Side-chain substitutions in a minibinder against an SRPBCC domain-containing protein

The starting design was a 76-residue minibinder that laid two helices and its N-terminal loop against an SRPBCC domain-containing protein.

Target sequence: MATFRISTLVAASPEHVFATWTDLDRYPEWIGGVTRVSDLVGSIDVPGSRYTLWFGRMASPTEILEVERPRHIRTRFGNAILKGESDVRFTAEGEGTRIHQEFVTRGFIAGIFGRLFALGSYRGSFRGELETFRKLVERDAPRRG

Starting binder: NEFDGYSKEEKIRVLKAVIRILLSQAVARGYSKEELEKLKKDMKIVFKEAQEELGLTEEEDIEEIDDFIDELFEQQ

This is the structural model for those sequences.
């Protein structure tokens, strides 16, 4: 099992940040490599709901494990060979929102990913993805100001 | 672990599938040539350790995974 954490501060309300984070149609705009999302069963606000992230031709099934709008969402992702969880918390901080994301990989295969991450592979990509998200939200957020 | 009960051949097949998935993710994320070279080196270290933990310590088996990594990265 391997765990890693990233964080950023976004100049927008928790409600706006959460709404953008959970807008599946916008995932190709900021999640690195995602080309589309499909096969939604349920809704983003209901635990047990599922959808598929596509990295080109590669499918990554995703399930919502816990959700409490606008503060928290936890998802399980990956296929039967490589699995992990993302736990994301959105906390008001000043006039903005602190995003605290924790990735957890479980099992022997997921441990391989964790060891690659510990050696520095993939870390910059995940941080860059979060920075892209921040810029996207701040560009779209109402300013006033 | 996920490999309990697997034969040697099944373990190698699964490890190769994992390598494919991880490389595909890096390519989809737009890794540069330099980032891919680093990933290749790191994979050789990590997968050799994984093989040892799974009891795949024969030189032929280690070479098979190393060669597969080289071959797959050459295709990028």
């Amino acid at each position: 099992m391997a765990t890693f954490r990233i964080s950023t501060l976004v100049a927008a309300s928790p409600e706006h940040v959460f709404a953008t984070w959970t807008d599946l149609d916008r995932y190709p705009e900021w999640i690195g490599g995602v080309t589309r999302v499909s096969d939604l069963v349920g809704s983003i606000d209901v635990p047990g709901s599922r959808y598929t992230l596509w990295f080109g031709r590669m499918a990554s099934p995703t399930e919502i494990l816990e959700v409490e709008r606008p503060r928290h969402i936890r998802t399980r992702f990956g296929n039967a060979i490589l699995k992990g969880e993302s736990d994301v918390r959105f906390t008001a901080e000043g006039e903005g929102t602190r995003i605290h994301q924790e990735f957890v990989t479980r099992g022997f295969i997921a441990g391989i990913f964790g060891r690659l991450f510990a050696l520095g592979s993939y870390r910059g990509s995940f941080r860059g993805e979060l920075e892209t998200f921040r810029k996207l939200v701040e560009r779209d957020a109402p300013r006033r100001g | 672990n996920e490999f309990d009960g697997y034969s040697k051949e099944e373990k190698i097949r699964v490890l190769k599938a994992v390598i494919r998935i991880l490389l595909s993710q890096a390519v989809a994320r737009g890794y540069s040539k330099e980032e891919l070279e680093k990933l290749k080196k790191d994979m050789k270290i990590v997968f050799k350790e994984a093989q040892e933990e799974l009891g795949l310590t024969e030189e032929e088996d280690i070479e098979e995974i190393d060669d597969f990594i080289d071959e797959l990265f050459e295709q990028q």

The binder's N-terminal loop and helix 2 covered a hydrophobic patch formed by target Phe108, Ile109, Ile112 and Leu116, while helix 1 reached target Phe55, Ile81, Tyr122 and Glu129. All structures and binding changes described here were predicted by computation, not observed in experiments. Each mutant was made from, and compared with, the best design so far, called the template.

Arg29Asn + Glu53Asp altered two salt bridges, from helix 1 to target Glu129 and from helix 2 to target Arg115. Computed binding was essentially unchanged, and the template stayed. The binder shifted, with Asn29 hydrogen bonding to target Arg123 and Gly128 and Asp53 finding no lasting partner. New contacts may have offset the lost bridges.

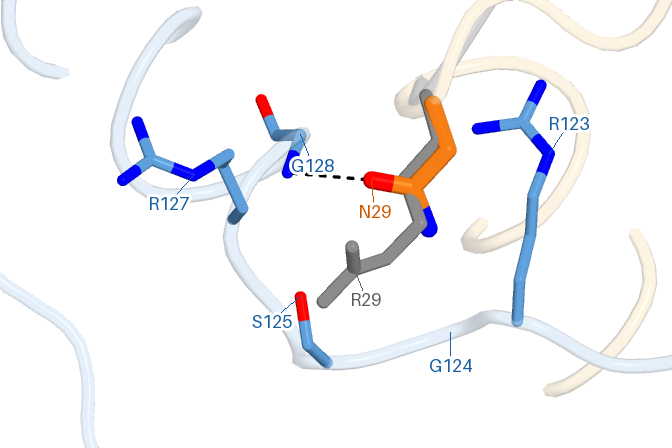
Arg29Asn (old side chain gray, new orange) near target Arg123, Ser125 and Gly128 (blue), with the old binder overlaid on the new pose. Each close-up shows one of several predicted models, with close polar atoms joined by dashes; the text goes by what most predictions agree on, which may be fewer bonds.

Val18Phe + Leu39Ser changed a helix 1 contact with target Ile109 and a helix 2 contact with target Tyr122. The mutant was inferior by the score. Phe18 added target Ile112 and Ser39 hydrogen bonded to Tyr122, but binder Glu2 lost a hydrogen bond and Glu53 its salt bridge, suggesting disturbed seating.

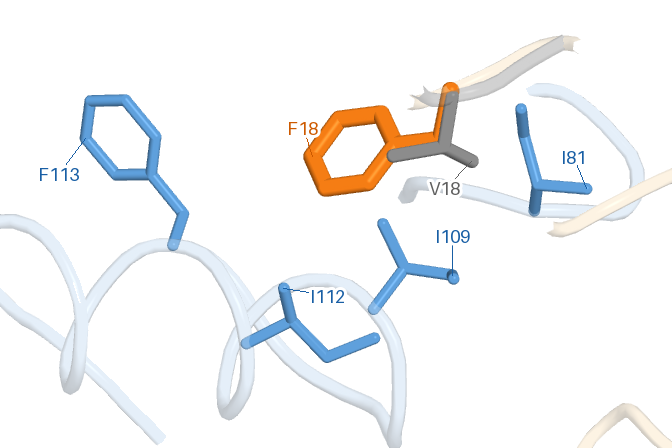
Val18Phe near target Ile109 and Ile112, with the old binder overlaid on the new pose.

In Leu23Asp + Phe47Trp, the helix 1 leucine had only grazed target Tyr122, while the helix 2 phenylalanine rested on target Ile112. Computed binding went down. Trp47 additionally reached target Leu116, and Asp23 made no stable contact. Either the extra bulk or the new charge could have been responsible.

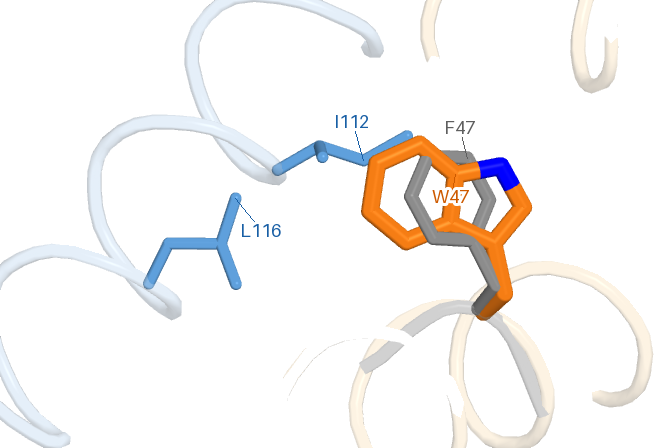
Phe47Trp near target Ile112 and Leu116, with the old binder overlaid on the new pose.

Ala28His + Asp42Glu replaced a helix 1 alanine lying against target Phe55 and a helix 2 aspartate contacting target Leu119 and Ser121. This was a poorer predicted binder. Glu42 kept both partners, whereas His28 left Phe55, perhaps because its ring did not fit where a methyl group had.

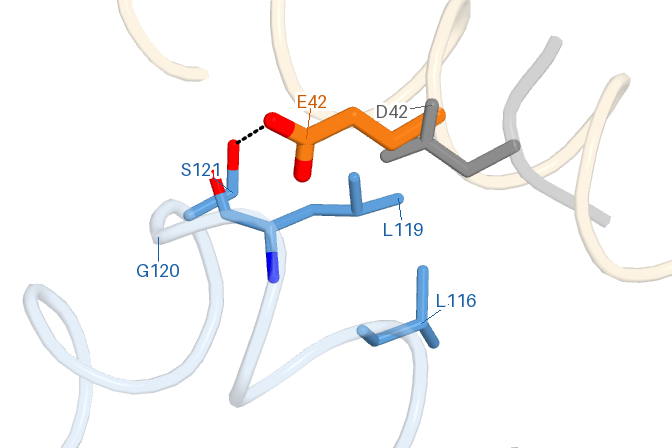
Asp42Glu beside target Leu119 and Ser121.

Ile21Thr + Ala50Trp changed a helix 1 contact with target Ile81 and a helix 2 contact with target Phe108 and Ile112. The mutant was about level by the score and was not kept. Trp50 extended to target Gly111 and Arg115, but Thr21 made only faint contact and binder Glu53 lost its salt bridge. Gains and losses plausibly cancelled.

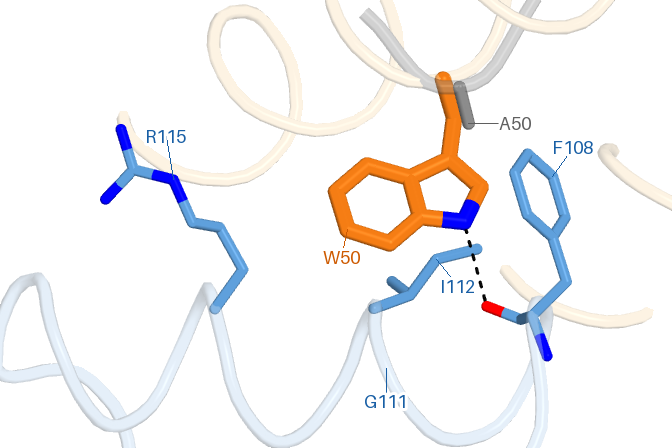
Ala50Trp with target Phe108, Gly111, Ile112 and Arg115.

Val46Ile + Leu54Tyr enlarged two helix 2 residues, the valine nestled among target Ile112, Arg115 and Leu116 and the leucine against target Phe108. Computed binding fell sharply. The binder could not be placed reliably on the target, so crowding at either site was only a conjecture.

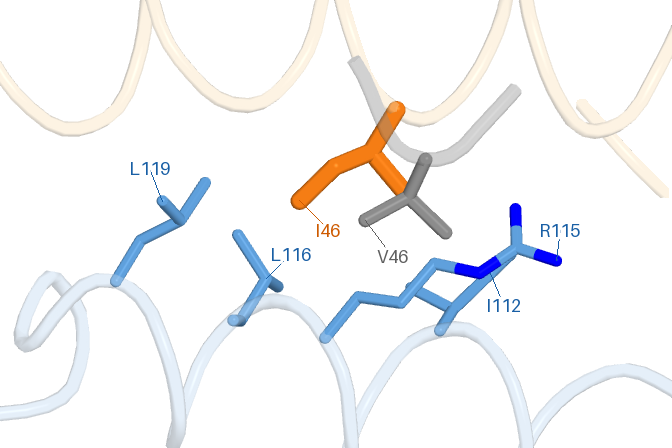
Val46Ile with target Ile112, Arg115 and Leu116.

Phe3Met + Glu53His exchanged the loop residue covering target Phe108 and Ile109 and the glutamate paired with target Arg115. Computed binding held steady, leaving the template in place. Met3 kept both hydrophobic contacts, and His53 touched Phe108 without a salt bridge, suggesting that this bridge was dispensable.

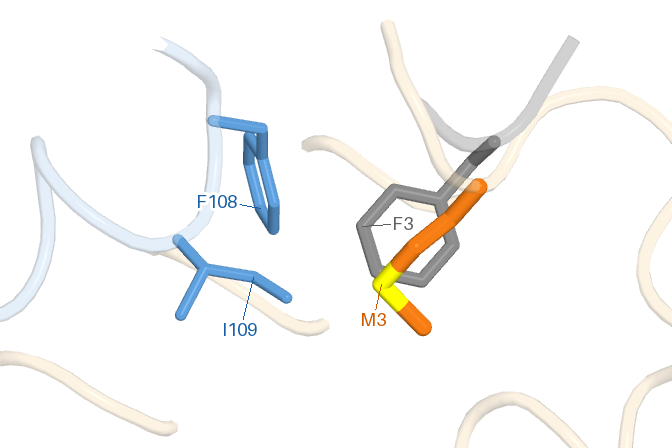
Phe3Met beside target Phe108 and Ile109.

Glu49Tyr + Glu53Ile removed two helix 2 acids, the first brushing target Arg115 and the second bridged to it. The mutant was a poorer predicted binder. Tyr49 hydrogen bonded to Arg115 and Ile53 stayed against target Phe108, but neither offered the negative charge that the arginine probably favored.

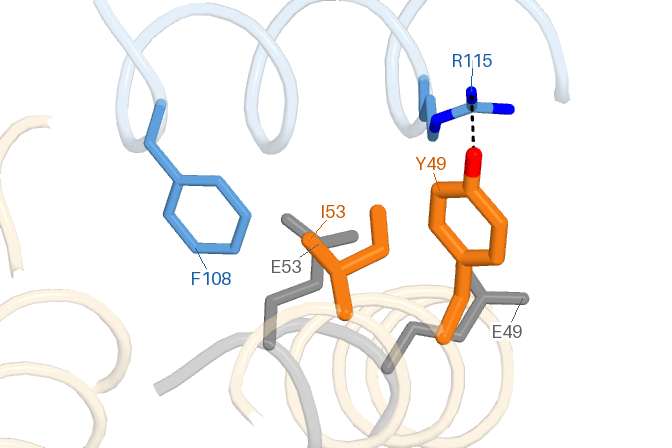
Glu49Tyr + Glu53Ile with target Phe108 and Arg115.

Glu49Trp + Glu53Trp replaced the same acids beside target Arg115 with indole rings. It was inferior by the score. Trp49 spread over target Phe108, Gly111, Ile112 and Arg115, and Trp53 met Phe108, while the binder's N-terminus lost contacts. Broader packing apparently could not make up for the missing charge or the loosened loop.

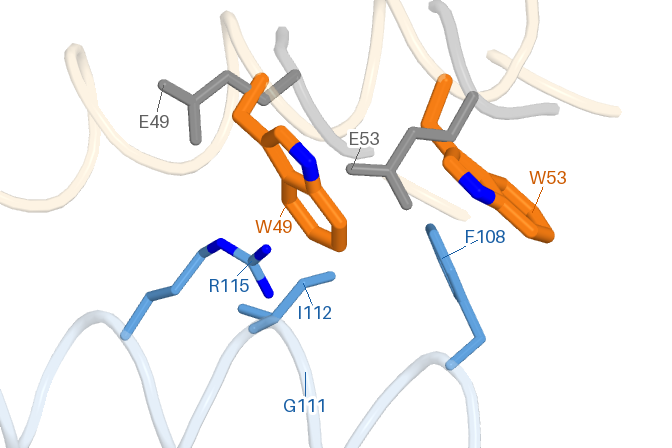
Glu49Trp + Glu53Trp with target Phe108, Ile112 and Arg115.

Phe3Leu + Ile21Val trimmed the loop residue on target Phe108 and Ile109 and the helix 1 residue on target Ile81. Computed binding went up, and this mutant became the template. Leu3 retained only Phe108, while Val21 moved to target Leu82. Binder Val18 and Gln25 gained target Ile112 and Phe55, respectively, so helix 1 may have settled more snugly, although neither substitution was tested alone.

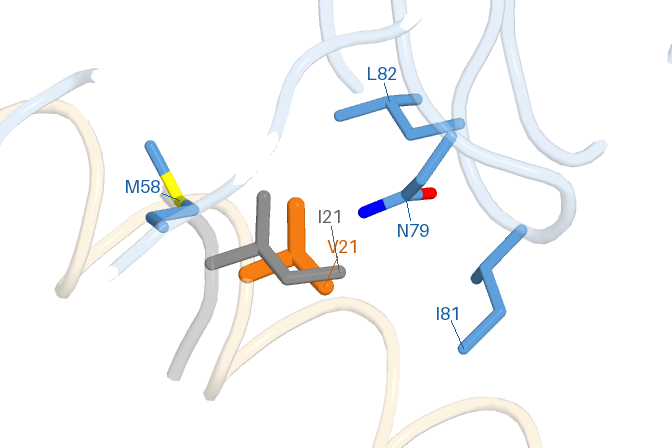
Ile21Val near target Met58, Ile81 and Leu82.

Ala17Asp + Arg29Tyr lay in helix 1, where the alanine skimmed target Ile81 and the arginine touched target Gly32 and Phe126 and paired with Glu129. The mutant was superior by the score and became the template. Asp17 formed a salt bridge with target Arg57. Tyr29 lay along target Gly32, Ser125, Gly128 and Glu129, hydrogen bonding to the Gly32 backbone and to Glu129. Both the charge pair and the ring could have helped, since glycines leave backbone exposed for a flat side chain to cover.

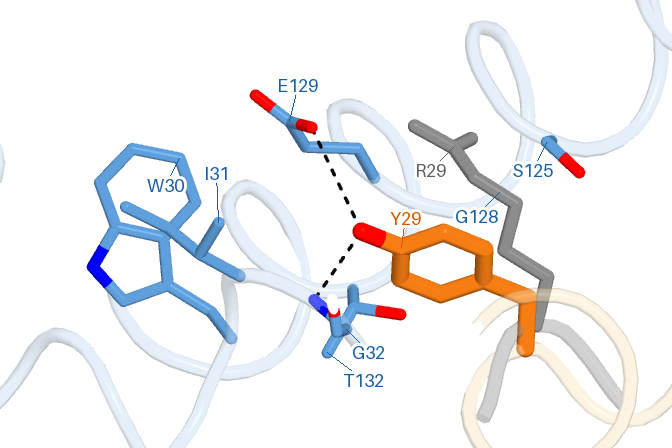
Arg29Tyr near target Gly32, Ser125, Gly128 and Glu129, with the old binder overlaid on the new pose.

Leu22Glu + Leu54Val changed a helix 1 leucine set among target Phe113, Leu116 and Tyr122 and the helix 2 leucine on target Phe108. Computed binding decreased. Glu22 held only Phe113, while Val54 still reached Phe108. A carboxylate in such nonpolar surroundings was the likelier cost.

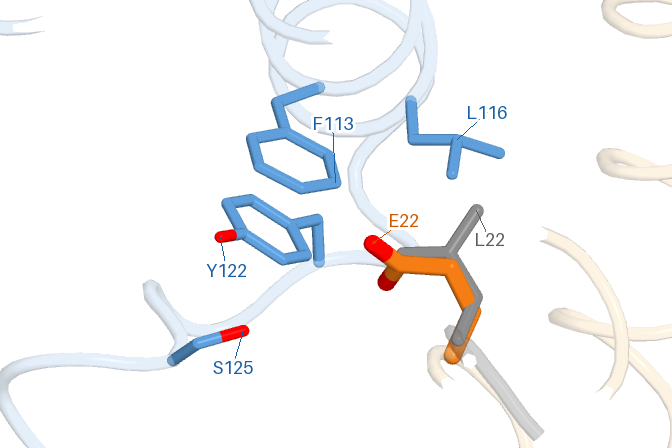
Leu22Glu among target Phe113, Leu116 and Tyr122.

Leu3Lys + Tyr31Phe involved two loops: the leucine touched target Phe108, and the tyrosine hydrogen bonded to target Ser121 and Ser125. The result was a far poorer predicted binder. Lys3 had no persistent contact, and Phe31, lacking the hydroxyl, lost its hydrogen bonds and touched only target Gly124. Two anchors seemed to have loosened together.

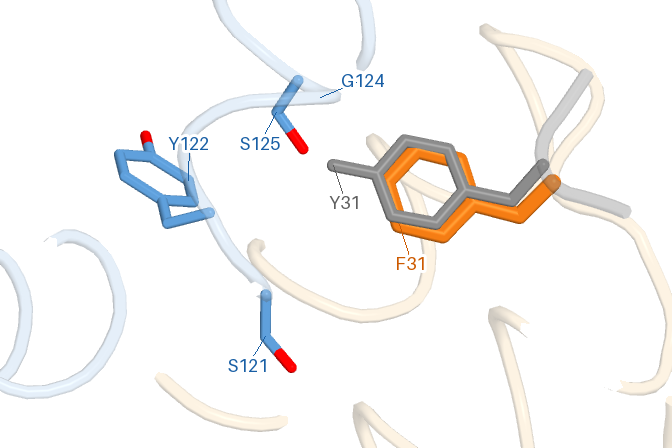
Tyr31Phe beside target Ser121, Gly124 and Ser125.

Val46Leu + Ala50Lys lengthened two helix 2 side chains that shared target Ile112. The mutant was far inferior by the score. Leu46 lost Ile112, Lys50 lay against target Phe108 and Ile112, and binder Tyr31 lost its hydrogen bonds to target Ser125. A mismatched shape, a charge on the hydrophobic patch, or both may have displaced the binder.

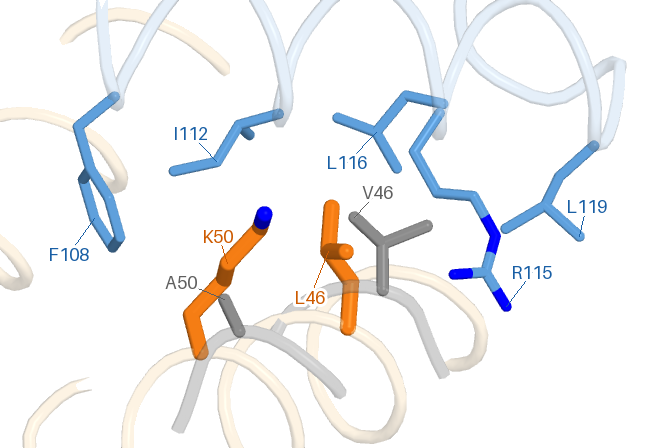
Val46Leu + Ala50Lys with target Phe108, Ile112, Arg115 and Leu116.

Glu49Gln + Leu54Tyr replaced a glutamate that, in this template, formed a salt bridge with target Arg115, along with the leucine on target Phe108. Computed binding dropped steeply. Gln49 scarcely reached Arg115, although binder Glu53 took over the bridge, and Tyr54 remained on Phe108. Both mutants carrying Tyr54 had fared very badly, hinting that the ring was too bulky, but each had a second substitution.

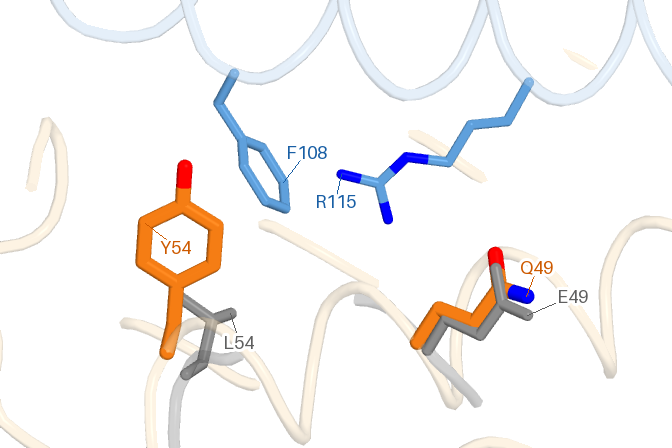
Glu49Gln + Leu54Tyr with target Phe108 and Arg115.

Leu3Phe + Leu22Ile restored the original loop residue at target Phe108 and reshaped the side chain touching target Phe113, Leu116 and Tyr122. This was a better predicted binder and became the template. Phe3 spanned target Ile81, Phe108 and Ile109. Ile22 released Tyr122, which hydrogen bonded to binder Gln25. Wider hydrophobic coverage and the new bond could each have contributed.

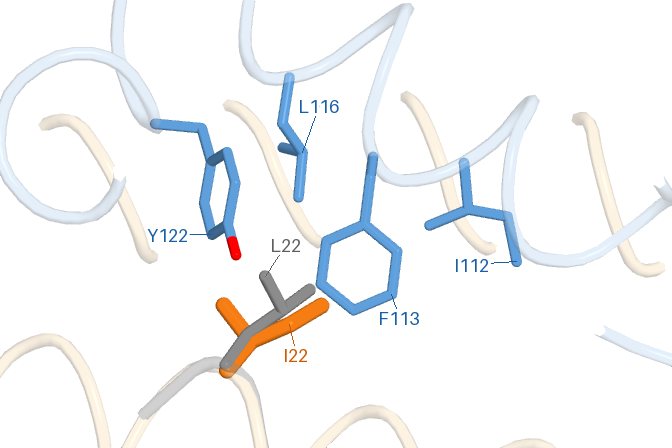
Leu22Ile among target Phe113, Leu116 and Tyr122.

Asn1Arg + Val46Glu changed the terminal residue, lightly touching target Phe108, and the valine among target Ile112, Arg115 and Leu116. Computed binding went down. Arg1 found no steady partner, and Glu46 gained a salt bridge to Arg115 but lost Ile112. As with leucine at this position, the loss of valine's close fit may have mattered.

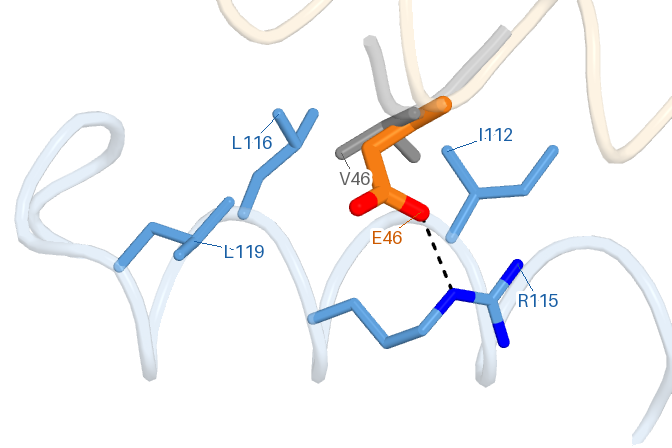
Val46Glu with target Ile112, Arg115 and Leu116.

Asp17Gln + Ile22Leu neutralized the helix 1 partner of target Arg57 and reverted the residue against target Phe113 and Leu116. The mutant was inferior by the score. Gln17 merely brushed Arg57, while Leu22 regained target Tyr122. The lost salt bridge was a plausible cause, though the reversion could have shared the cost.

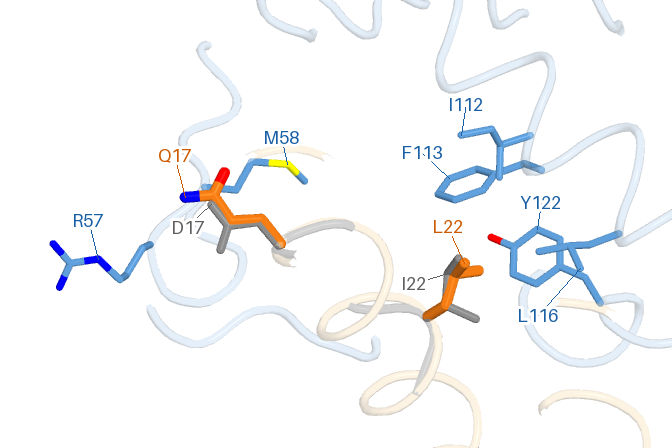
Asp17Gln + Ile22Leu with target Arg57, Phe113, Leu116 and Tyr122.

The best design overall was the template produced by Leu3Phe + Leu22Ile. It differed from the start by Ala17Asp + Ile21Val + Leu22Ile + Arg29Tyr and was a far better predicted binder, with a confidently modelled interface.

Final binder: NEFDGYSKEEKIRVLKDVIRVILSQAVAYGYSKEELEKLKKDMKIVFKEAQEELGLTEEEDIEEIDDFIDELFEQQ

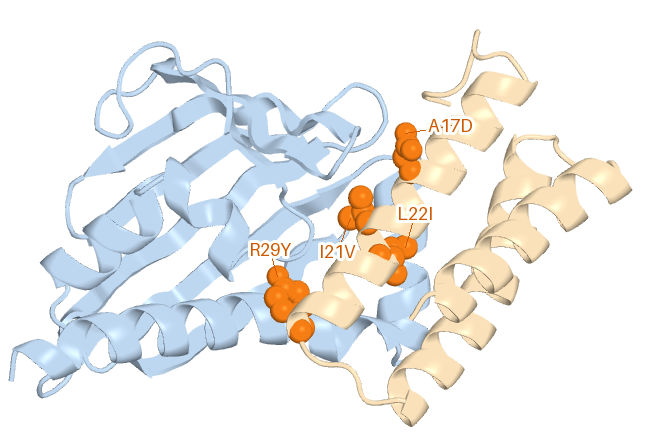
The final complex, with the target pale blue, the binder pale orange and the side chains that differ from the start as orange spheres.

Against this target, the predictions favored closely fitted nonpolar side chains over the patch from target Phe108 to Leu116, supplied by binder Phe3, Val18, Ile22, Val46, Phe47, Ala50 and Leu54. Position 3 also accepted methionine or leucine, and position 50 tryptophan, while a compact Val21 met target Phe55. Around this core they favored matched polar groups: binder Asp17 facing target Arg57, binder Tyr29 over target Gly32 and Gly128, hydrogen bonds from binder Tyr31 and Asp42 to the target's serines, and an acid near target Arg115, with binder Glu53 apparently more expendable than Glu49. With the caution that substitutions were always paired, the predictions disfavored charge at binder positions 3, 22, 46 and 50, larger residues at 46 and 54, and removal of the Tyr31 hydroxyl or the Asp17 charge.